Target, protein-export chaperone SecB from *Alistipes* (possibly one domain of it): MTNEIAKFRFAGFSIRKSAIEIKNHNAIAPNMSLNLDLAGEHIVNECRYNLYMKVGVQDKSKSVKANIEVIGYYEFDNDCKEQELSDYFYINAPAILFPYVRAYLATLSTLSGLSNPIMIPTMNLTKFAEQLKENTTAR

Starting binder, a 66-residue minibinder: MKLIALFRKGEVEAYPAKNDEEEEEVYRKYDKIEEKYPNDEIWIISTNAKKDFTEEEALDFFKNNL

The two are predicted to dock like this:
Amino acid sequence: MTNEIAKFRFAGFSIRKSAIEIKNHNAIAPNMSLNLDLAGEHIVNECRYNLYMKVGVQDKSKSVKANIEVIGYYEFDNDCKEQELSDYFYINAPAILFPYVRAYLATLSTLSGLSNPIMIPTMNLTKFAEQLKENTTAR
Amino acid sequence: MKLIALFRKGEVEAYPAKNDEEEEEVYRKYDKIEEKYPNDEIWIISTNAKKDFTEEEALDFFKNNL
Repeated sequence: MTNEIAKFRFAGFSIRKSAIEIKNHNAIAPNMSLNLDLAGEHIVNECRYNLYMKVGVQDKSKSVKANIEVIGYYEFDNDCKEQELSDYFYINAPAILFPYVRAYLATLSTLSGLSNPIMIPTMNLTKFAEQLKENTTAR
Repeated sequence: MKLIALFRKGEVEAYPAKNDEEEEEVYRKYDKIEEKYPNDEIWIISTNAKKDFTEEEALDFFKNNL
């Protein structure tokens, strides 16, 4: 817990799409695939950043499929330097949002009656930074 | 193009896939790993990319992700 307000702040998230299809509730979890796509939106006049995270999960037998689209909302101080914003947007923001998406998917799958919840792995997303930067627009 | 990685106990293999046929080729590699290590948890992780990647670049992309 810090003694001061951080210059880059997580302001919440919303789920834009939550879809799960289950053909067999006893499907065996170890045959899973995960698709992860990142995009961003820099709202210049408001010192805000939105991170769009799309997650698709499916088992090999195609008995379970989930698709989640999430927006993370971030605020930052108006005196941030360009390099600081780059790190905030493309490194920090994904690291902050991903655990919420991971928890959401586990909860969704459990409450949907799957014998084994969908637990996507913890991931180091720093390598996605350049791709995320390429997929980020300003308005 | 899709970048696809196969993760097993800290080991990673990664491949670029330009089309459905190349993606299926990666899933055939997955089948072989599954046969060799039937009790291991294996993750296929993918992302869509706007530019072409070599196999070396794809591996570097996913290295240390898990």

SecB is a bacterial chaperone that keeps proteins unfolded until they can be exported. The site considered here centers on an exposed target strand, Asn31 to Asp37. Beside it lie the loop from Met119 to Asn124, the helix residues Lys127 to Asn135, and Lys60 in a separate loop.

In the starting complex, the binder's third strand, Trp43 to Asn48, ran along the target strand. Ile44 and Ser46 paired with it backbone to backbone, while Trp43 covered Met32, Leu34 and the loop's Met119, Ile120 and Pro121. The binder's first helix met the target's Lys60 through Tyr30, Asp31 and Glu34. Its second helix and C-terminal tail, including Phe61, Asn65 and Leu66, reached the target's helix and loop.

The structures and binding effects described here were all computed; none was measured in a laboratory. Each variant was compared with the parent sequence, meaning the best design up to that point.

## Variant 1: positions 60 and 64

This variant carried asparagine in place of Asp60 and methionine in place of Asn64. Asp60, on the second helix, made a backbone hydrogen bond to the target's Lys127; Asn64, near the tail, only grazed the target's Asn124.

The pair appeared detrimental to binding in the prediction, and the parent sequence stayed as it was. Asn60 lost its steady contact, and the neighboring tail residues Asn65 and Leu66 lost theirs with Asn124 and Pro121. The substitutions probably disturbed how the tail settled, though the two cannot be separated.

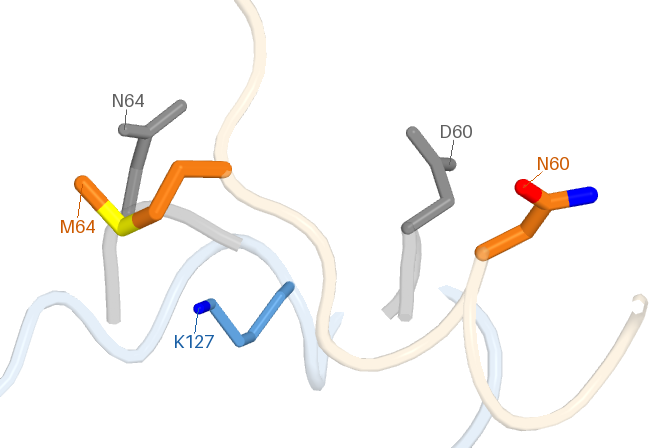
Methionine in place of Asn64 and asparagine in place of Asp60, near the target's Lys127. Dashes in these pictures mark polar contacts in a single prediction; the discussion ignores those that don't recur across predictions.

## Variant 2: positions 42, 44 and 48

Threonine replaced Ile42, proline replaced Ile44 and tryptophan replaced Asn48, all on the central strand. Ile42 lightly touched the target's Pro30 and Met32. Ile44 paired with the backbones of Met32 and Leu34, and Asn48 hydrogen-bonded to Asp37 and Gln131.

The likely effect of this trio, as modelled, was that binding got weaker, so the parent sequence was kept. Pro44 held only the pairing with Leu34, and Trp48 lost the bond to Gln131. Proline has no backbone NH to donate, which probably cost some of the strand pairing.

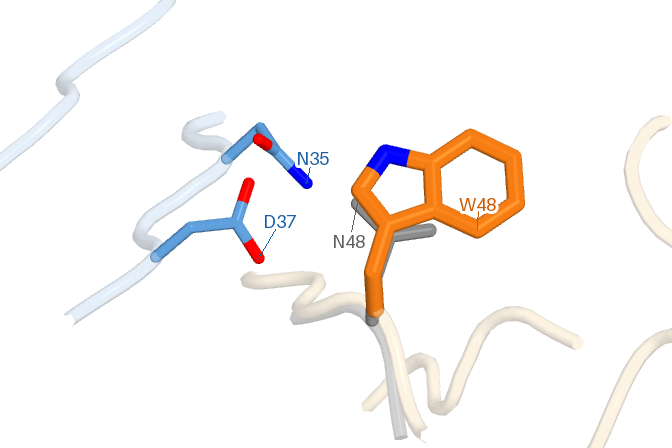
Tryptophan in place of Asn48, beside the target's Asn35 and Asp37.

## Variant 3: positions 31, 43 and 47

Here tryptophan took the place of Asp31, asparagine that of Trp43 and tyrosine that of Thr47. Asp31 formed a salt bridge with the target's Lys60, and Trp43 covered a greasy patch from Met32 to Pro121. Thr47 hydrogen-bonded to Leu36 and Asp37 and rested against Phe128.

On this prediction, the three substitutions would make binding much weaker, and the parent sequence remained. The model found no reliable placement for the variant, so its new contacts cannot be read. A likely reason is that a charge partner and a large aromatic surface were given up together.

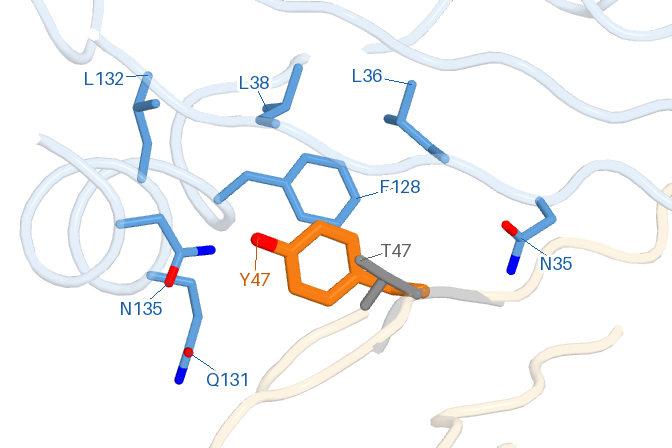
Tyrosine in place of Thr47, with the target's Leu36, Phe128 and Gln131 among the residues drawn.

## Variant 4: positions 34, 46 and 65

Glutamine replaced Glu34, threonine replaced Ser46 and leucine replaced Asn65. Glu34 formed a salt bridge with the target's Lys60. Ser46 paired with Leu34 and Leu36 and hydrogen-bonded to Asn35, and Asn65 hydrogen-bonded to Asn124.

Together these substitutions appeared beneficial to binding in the prediction, and the variant became the new parent sequence. Gln34 kept a hydrogen bond to Lys60, and Thr46 kept all of its serine predecessor's contacts. Leu65 held the backbone pairing with Asn124 and added contact with Met123 and Phe128. That new nonpolar contact may have helped, but no variant tested it alone.

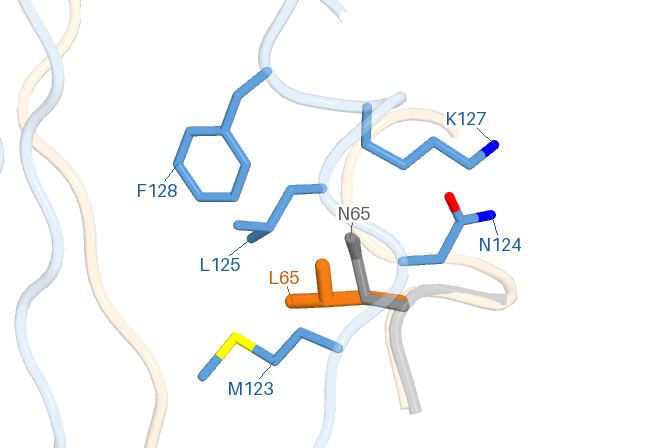
Leucine in place of Asn65, near the target's Met123, Asn124 and Phe128.

## Variant 5: positions 3, 49 and 65

Lysine replaced Leu3, phenylalanine replaced Ala49 and isoleucine replaced the newly introduced Leu65. Leu3 and Ala49 each lightly touched the target's Gln131, while Leu65 lay against Met123 and Phe128.

The likely effect was that predicted binding got much weaker, and the parent sequence was retained. Phe49 gained contact with Gln131, and Ile65 still met Met123, now with Lys127 instead of Phe128. Lys50 lost its hydrogen bond to Asn135. These modest shifts do not explain so large a drop.

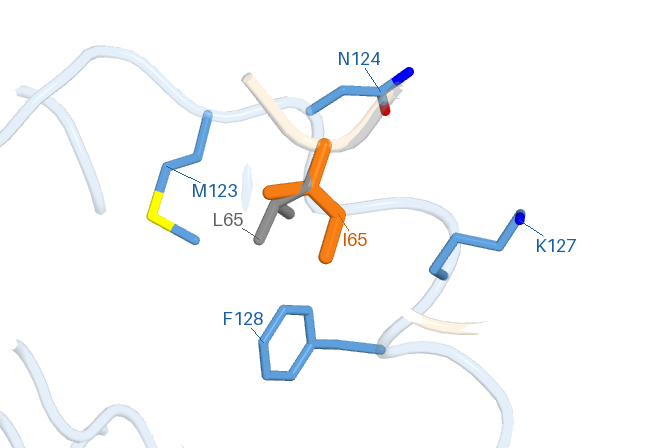
Isoleucine in place of Leu65, near the target's Met123, Asn124, Lys127 and Phe128.

## Variant 6: positions 9 and 20

Alanine stood in for Lys9 and glutamic acid for Asp20. Neither original residue had a steady contact with the target.

On this prediction, the two substitutions would make binding no different, and the parent sequence was not replaced. The new residues also stayed clear of the target, which fits the result: both positions probably lie outside the working surface.

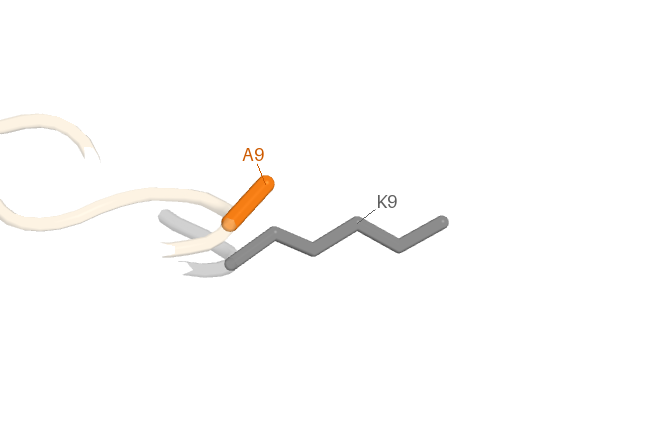
Alanine in place of Lys9, with no target residue close enough to be drawn.

## Variant 7: positions 31, 34 and 61

Histidine replaced Asp31, asparagine replaced Gln34 and glutamic acid replaced Phe61. The first two original residues engaged the target's Lys60, by salt bridge and hydrogen bond respectively. Phe61, on the second helix, lay against Phe128 and Gln131.

The trio appeared strongly detrimental to binding in the prediction, leaving the parent sequence in place. His31 had no steady contact, Asn34 turned to Asn31, and Glu61 hydrogen-bonded to Gln131 but no longer covered Phe128. Losing both the negative partner for Lys60 and an aromatic contact is a plausible cause.

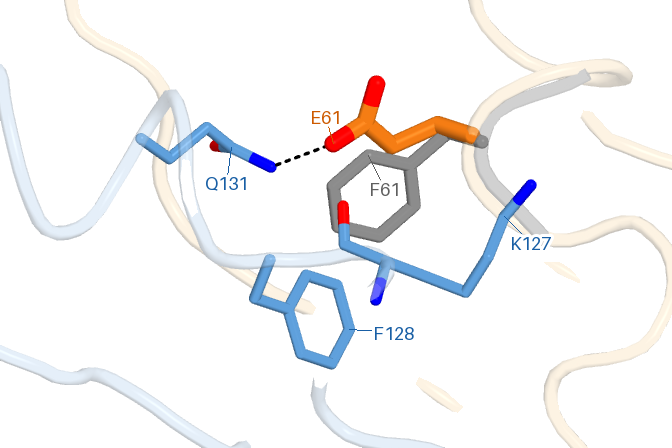
Glutamic acid in place of Phe61, near the target's Lys127, Phe128 and Gln131.

## Variant 8: positions 45 and 66

Phenylalanine replaced Ile45 and methionine replaced Leu66. Ile45 made light contact with the target's Leu34 and Met123, and Leu66 rested on Pro121.

The likely effect of the pair was that predicted binding got weaker, so the parent sequence stood. Yet Phe45 reached Leu34, Leu36, Met123 and Phe128, and Met66 touched both Pro121 and Met123. The contacts therefore do not explain the loss; more contact did not bring a better prediction.

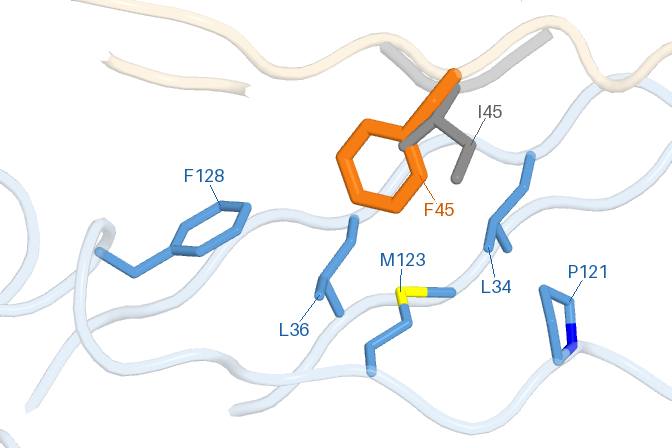
Phenylalanine in place of Ile45, among the target's Leu34, Leu36, Met123 and Phe128.

## Variant 9: positions 3, 44 and 50

Phenylalanine replaced Leu3, methionine replaced Ile44 and glutamine replaced Lys50. Leu3 brushed the target's Gln131, and Ile44 paired with Met32 and Leu34. The Lys50 side chain hydrogen-bonded to the backbone of Glu134 and to Asn135.

On this prediction, the set would make binding much weaker, and the parent sequence was kept. Met44 preserved the strand pairing, whereas Phe3 and Gln50 had no steady contact and Gln34 lost its bond to Lys60. Which change carried the cost is unclear.

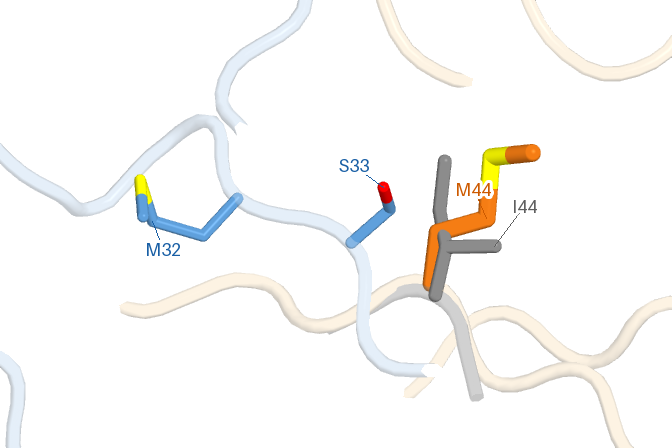
Methionine in place of Ile44, beside the target's Met32 and Ser33.

## Variant 10: positions 34 and 50

Asparagine replaced Gln34, which hydrogen-bonded to the target's Lys60, and leucine replaced Lys50, which bonded to Glu134 and Asn135.

The pair appeared inconsequential for binding in the prediction, and the parent sequence did not change. Asn34 bonded to the target's Asn31 instead, and Leu50 swapped hydrogen bonds for nonpolar contact with Asn135. The new contacts may have offset the old, so the polar contacts of Lys50 did not look indispensable.

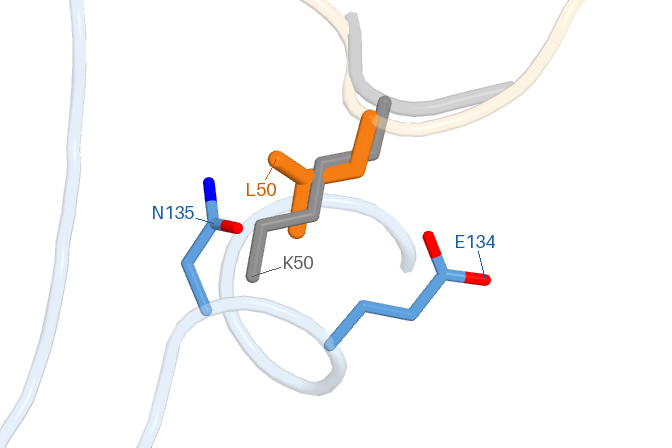
Leucine in place of Lys50, near the target's Glu134 and Asn135.

## Variant 11: positions 45, 48 and 64

Leucine replaced Ile45, phenylalanine replaced Asn48 and isoleucine replaced Asn64. Asn48 was the best connected of these, with hydrogen bonds to the target's Asp37 and Gln131; the other two made only light contacts.

The likely effect was that predicted binding got much weaker, and the parent sequence was retained. No dependable pose emerged, so the new contacts are unknown. Phenylalanine's side chain cannot hydrogen-bond to Asp37 as asparagine's did, which may have contributed.

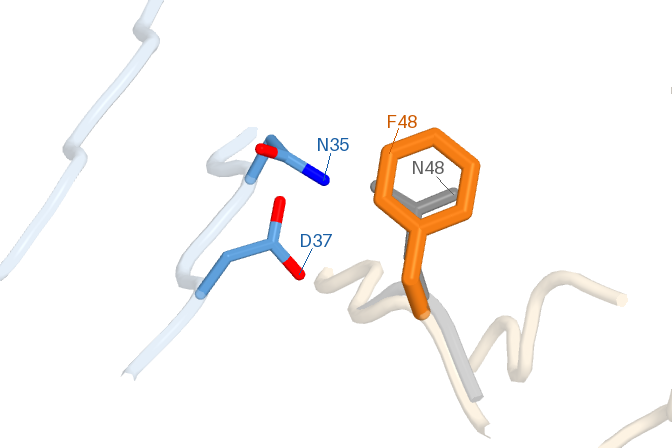
Phenylalanine in place of Asn48, beside the target's Asn35 and Asp37.

## Variant 12: positions 48 and 65

Aspartic acid replaced Asn48, the partner of Asp37 and Gln131, and lysine replaced Leu65, which lay against Met123 and Phe128.

On this prediction, the two substitutions would make binding much weaker, and the parent sequence stayed. Again the model could not place the binder reliably. Asp48 would set a negative charge near the target's Asp37, and Lys65 a positive one near Lys127, so repulsion is a reasonable inference.

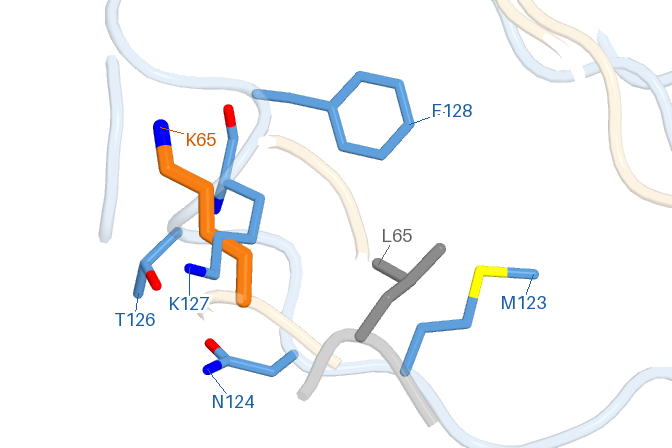
Lysine in place of Leu65, laid onto the earlier design's pose near the target's Met123, Lys127 and Phe128.

## Variant 13: positions 30, 46 and 49

Aspartic acid replaced Tyr30, phenylalanine replaced Thr46 and serine replaced Ala49. Tyr30 hydrogen-bonded to the target's Asn31 and lay against Lys60. Thr46 paired with Leu34 and Leu36 and bonded to Asn35, while Ala49 grazed Gln131.

The trio appeared inconsequential for binding in the prediction, so the parent sequence was not replaced. Asp30 kept the bond to Asn31 and gained a salt bridge with Lys60, a natural charge match. Phe46 kept the backbone pairing and added contact with Leu34 and Asn35.

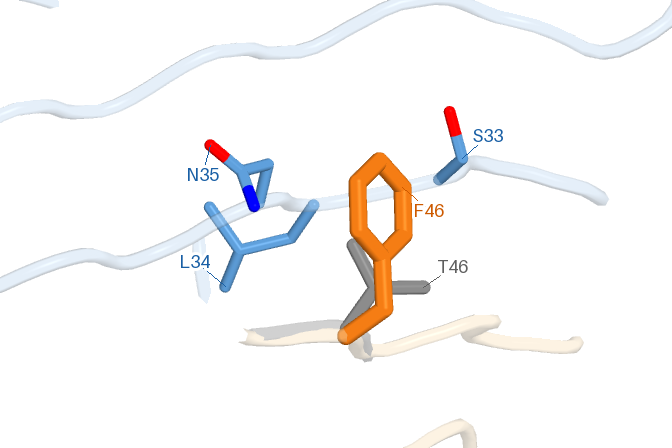
Phenylalanine in place of Thr46, near the target's Ser33, Leu34 and Asn35.

## Variant 14: positions 13 and 64

Threonine replaced Glu13, which had no steady contact with the target, and glycine replaced Asn64, which only skimmed Asn124.

The likely effect of the pair was that predicted binding got stronger, and this variant became the new parent sequence. Thr13 still stood apart from the target, and Gly64 touched Asn124 as lightly as before. The direct contacts do not explain the gain, nor can it be assigned to either substitution.

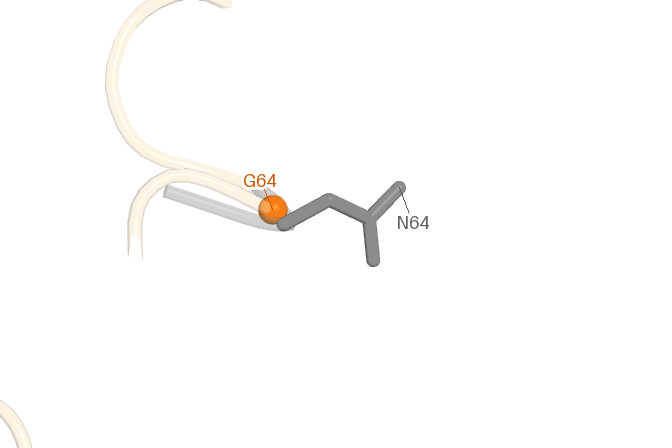
Glycine in place of Asn64, with no target residue close enough to be drawn.

## Variant 15: positions 40, 47 and 50

Leucine replaced Asp40, isoleucine replaced Thr47 and arginine replaced Lys50. Asp40 lightly touched the target's Pro30 and Asn31. Thr47 hydrogen-bonded to Leu36 and Asp37, and Lys50 to Glu134 and Asn135.

On this prediction, the three would make binding much weaker, and the parent sequence remained. Arg50 kept its predecessor's bonds and Leu40 its light contacts. Ile47 still met Phe128 but lost both hydrogen bonds, as expected of a nonpolar side chain; that may be part of the cost.

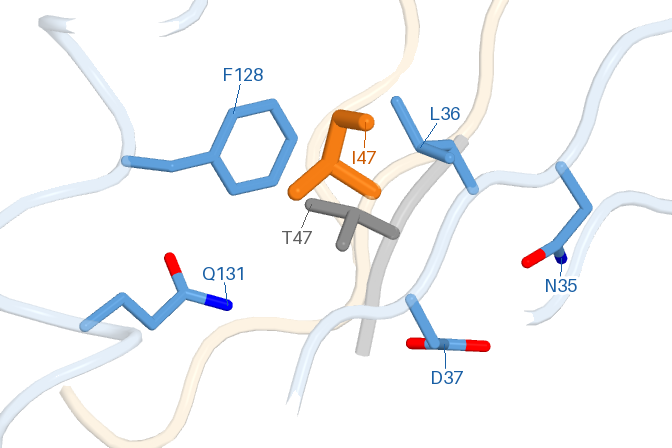
Isoleucine in place of Thr47, near the target's Leu36, Asp37 and Phe128.

## Variant 16: positions 45 and 66

Leucine replaced Ile45, which lay against the target's Leu34, and lysine replaced Leu66, which covered Pro121 and Met123.

The pair appeared detrimental to binding in the prediction, and the parent sequence was kept. Leu45 touched Leu34 and Met123, but Lys66 merely grazed Asn124, and Leu65 lost contact with Lys127. A charged side chain probably suited the nonpolar Pro121 and Met123 poorly.

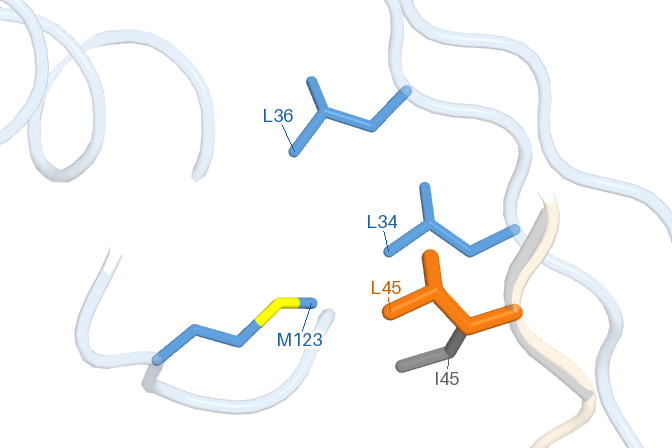
Leucine in place of Ile45, among the target's Leu34, Leu36 and Met123.

## Variant 17: positions 45, 65 and 66

Lysine replaced Ile45, histidine replaced Leu65 and glutamine replaced Leu66. The three originals formed a nonpolar group against the target's Leu34, Pro121, Met123 and Phe128, and Leu65 also paired with Asn124.

The likely effect was that predicted binding got much weaker, and the parent sequence held. Lys45 made only light contacts, His65 lost the pairing with Asn124, and Gln66 had no steady contact. Polar side chains were probably a poor match for this greasy surface.

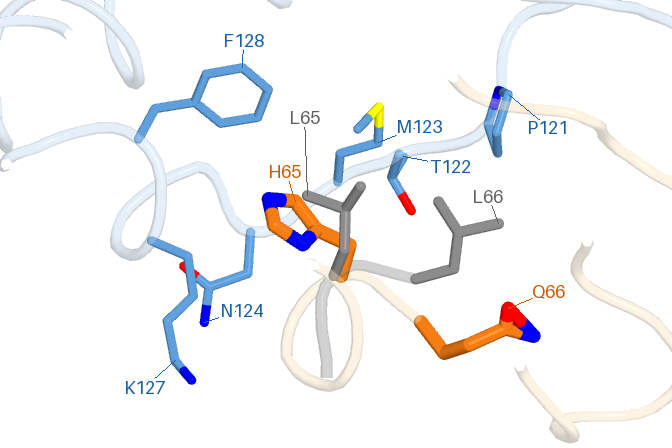
Histidine in place of Leu65 and glutamine in place of Leu66, near the target's Pro121, Met123, Asn124 and Phe128.

## The best design

The best design overall was variant 14, predicted to bind far better than the starting binder. It combined threonine at 13, glutamine at 34, threonine at 46, glycine at 64 and leucine at 65.

Best binder: MKLIALFRKGEVTAYPAKNDEEEEEVYRKYDKIQEKYPNDEIWIITTNAKKDFTEEEALDFFKGLL

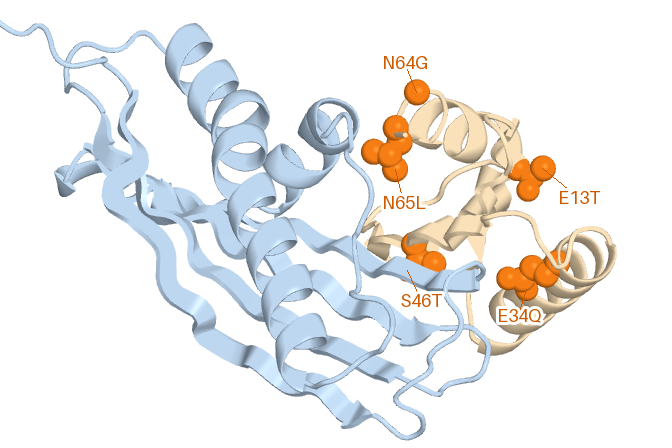
The whole final complex, with the target in pale blue, the binder in pale orange, and side chains that differ from the start as orange spheres.

## What this target wants from a binder

The predictions favor a binder strand that pairs with the target's Met32 to Leu36. Isoleucine at 44 and 45 was never bettered, though every replacement there came with others. Trp43 covers the nonpolar patch around Met32, Leu34 and Pro121, and its one replacement accompanied a large predicted loss. Position 46 tolerated threonine and, in one mixed variant, phenylalanine.

Next along the strand, the predictions favor small polar side chains that can hydrogen-bond around Asp37: threonine at 47 and asparagine at 48. Aromatic replacements at either position, isoleucine at 47 and aspartic acid at 48 all appeared in weaker variants.

Near Lys60, a negative charge at 31 looks valuable, while glutamine at 34 suffices. At the other end, the predictions favor Phe61 against Phe128 and leucine at 65 and 66 against Pro121, Met123 and Phe128. Charged or polar replacements at these tail positions are best avoided, and even isoleucine at 65 or methionine at 66 came in variants predicted to be weaker. Glycine at 64 appeared in a stronger variant, bulkier residues there only in weaker ones. Lys50 is more negotiable, since leucine was tolerated there alongside asparagine at 34.

Because most substitutions were tested in groups, these are preferences to check one at a time, not rules. Added contact alone was no guide to a better prediction.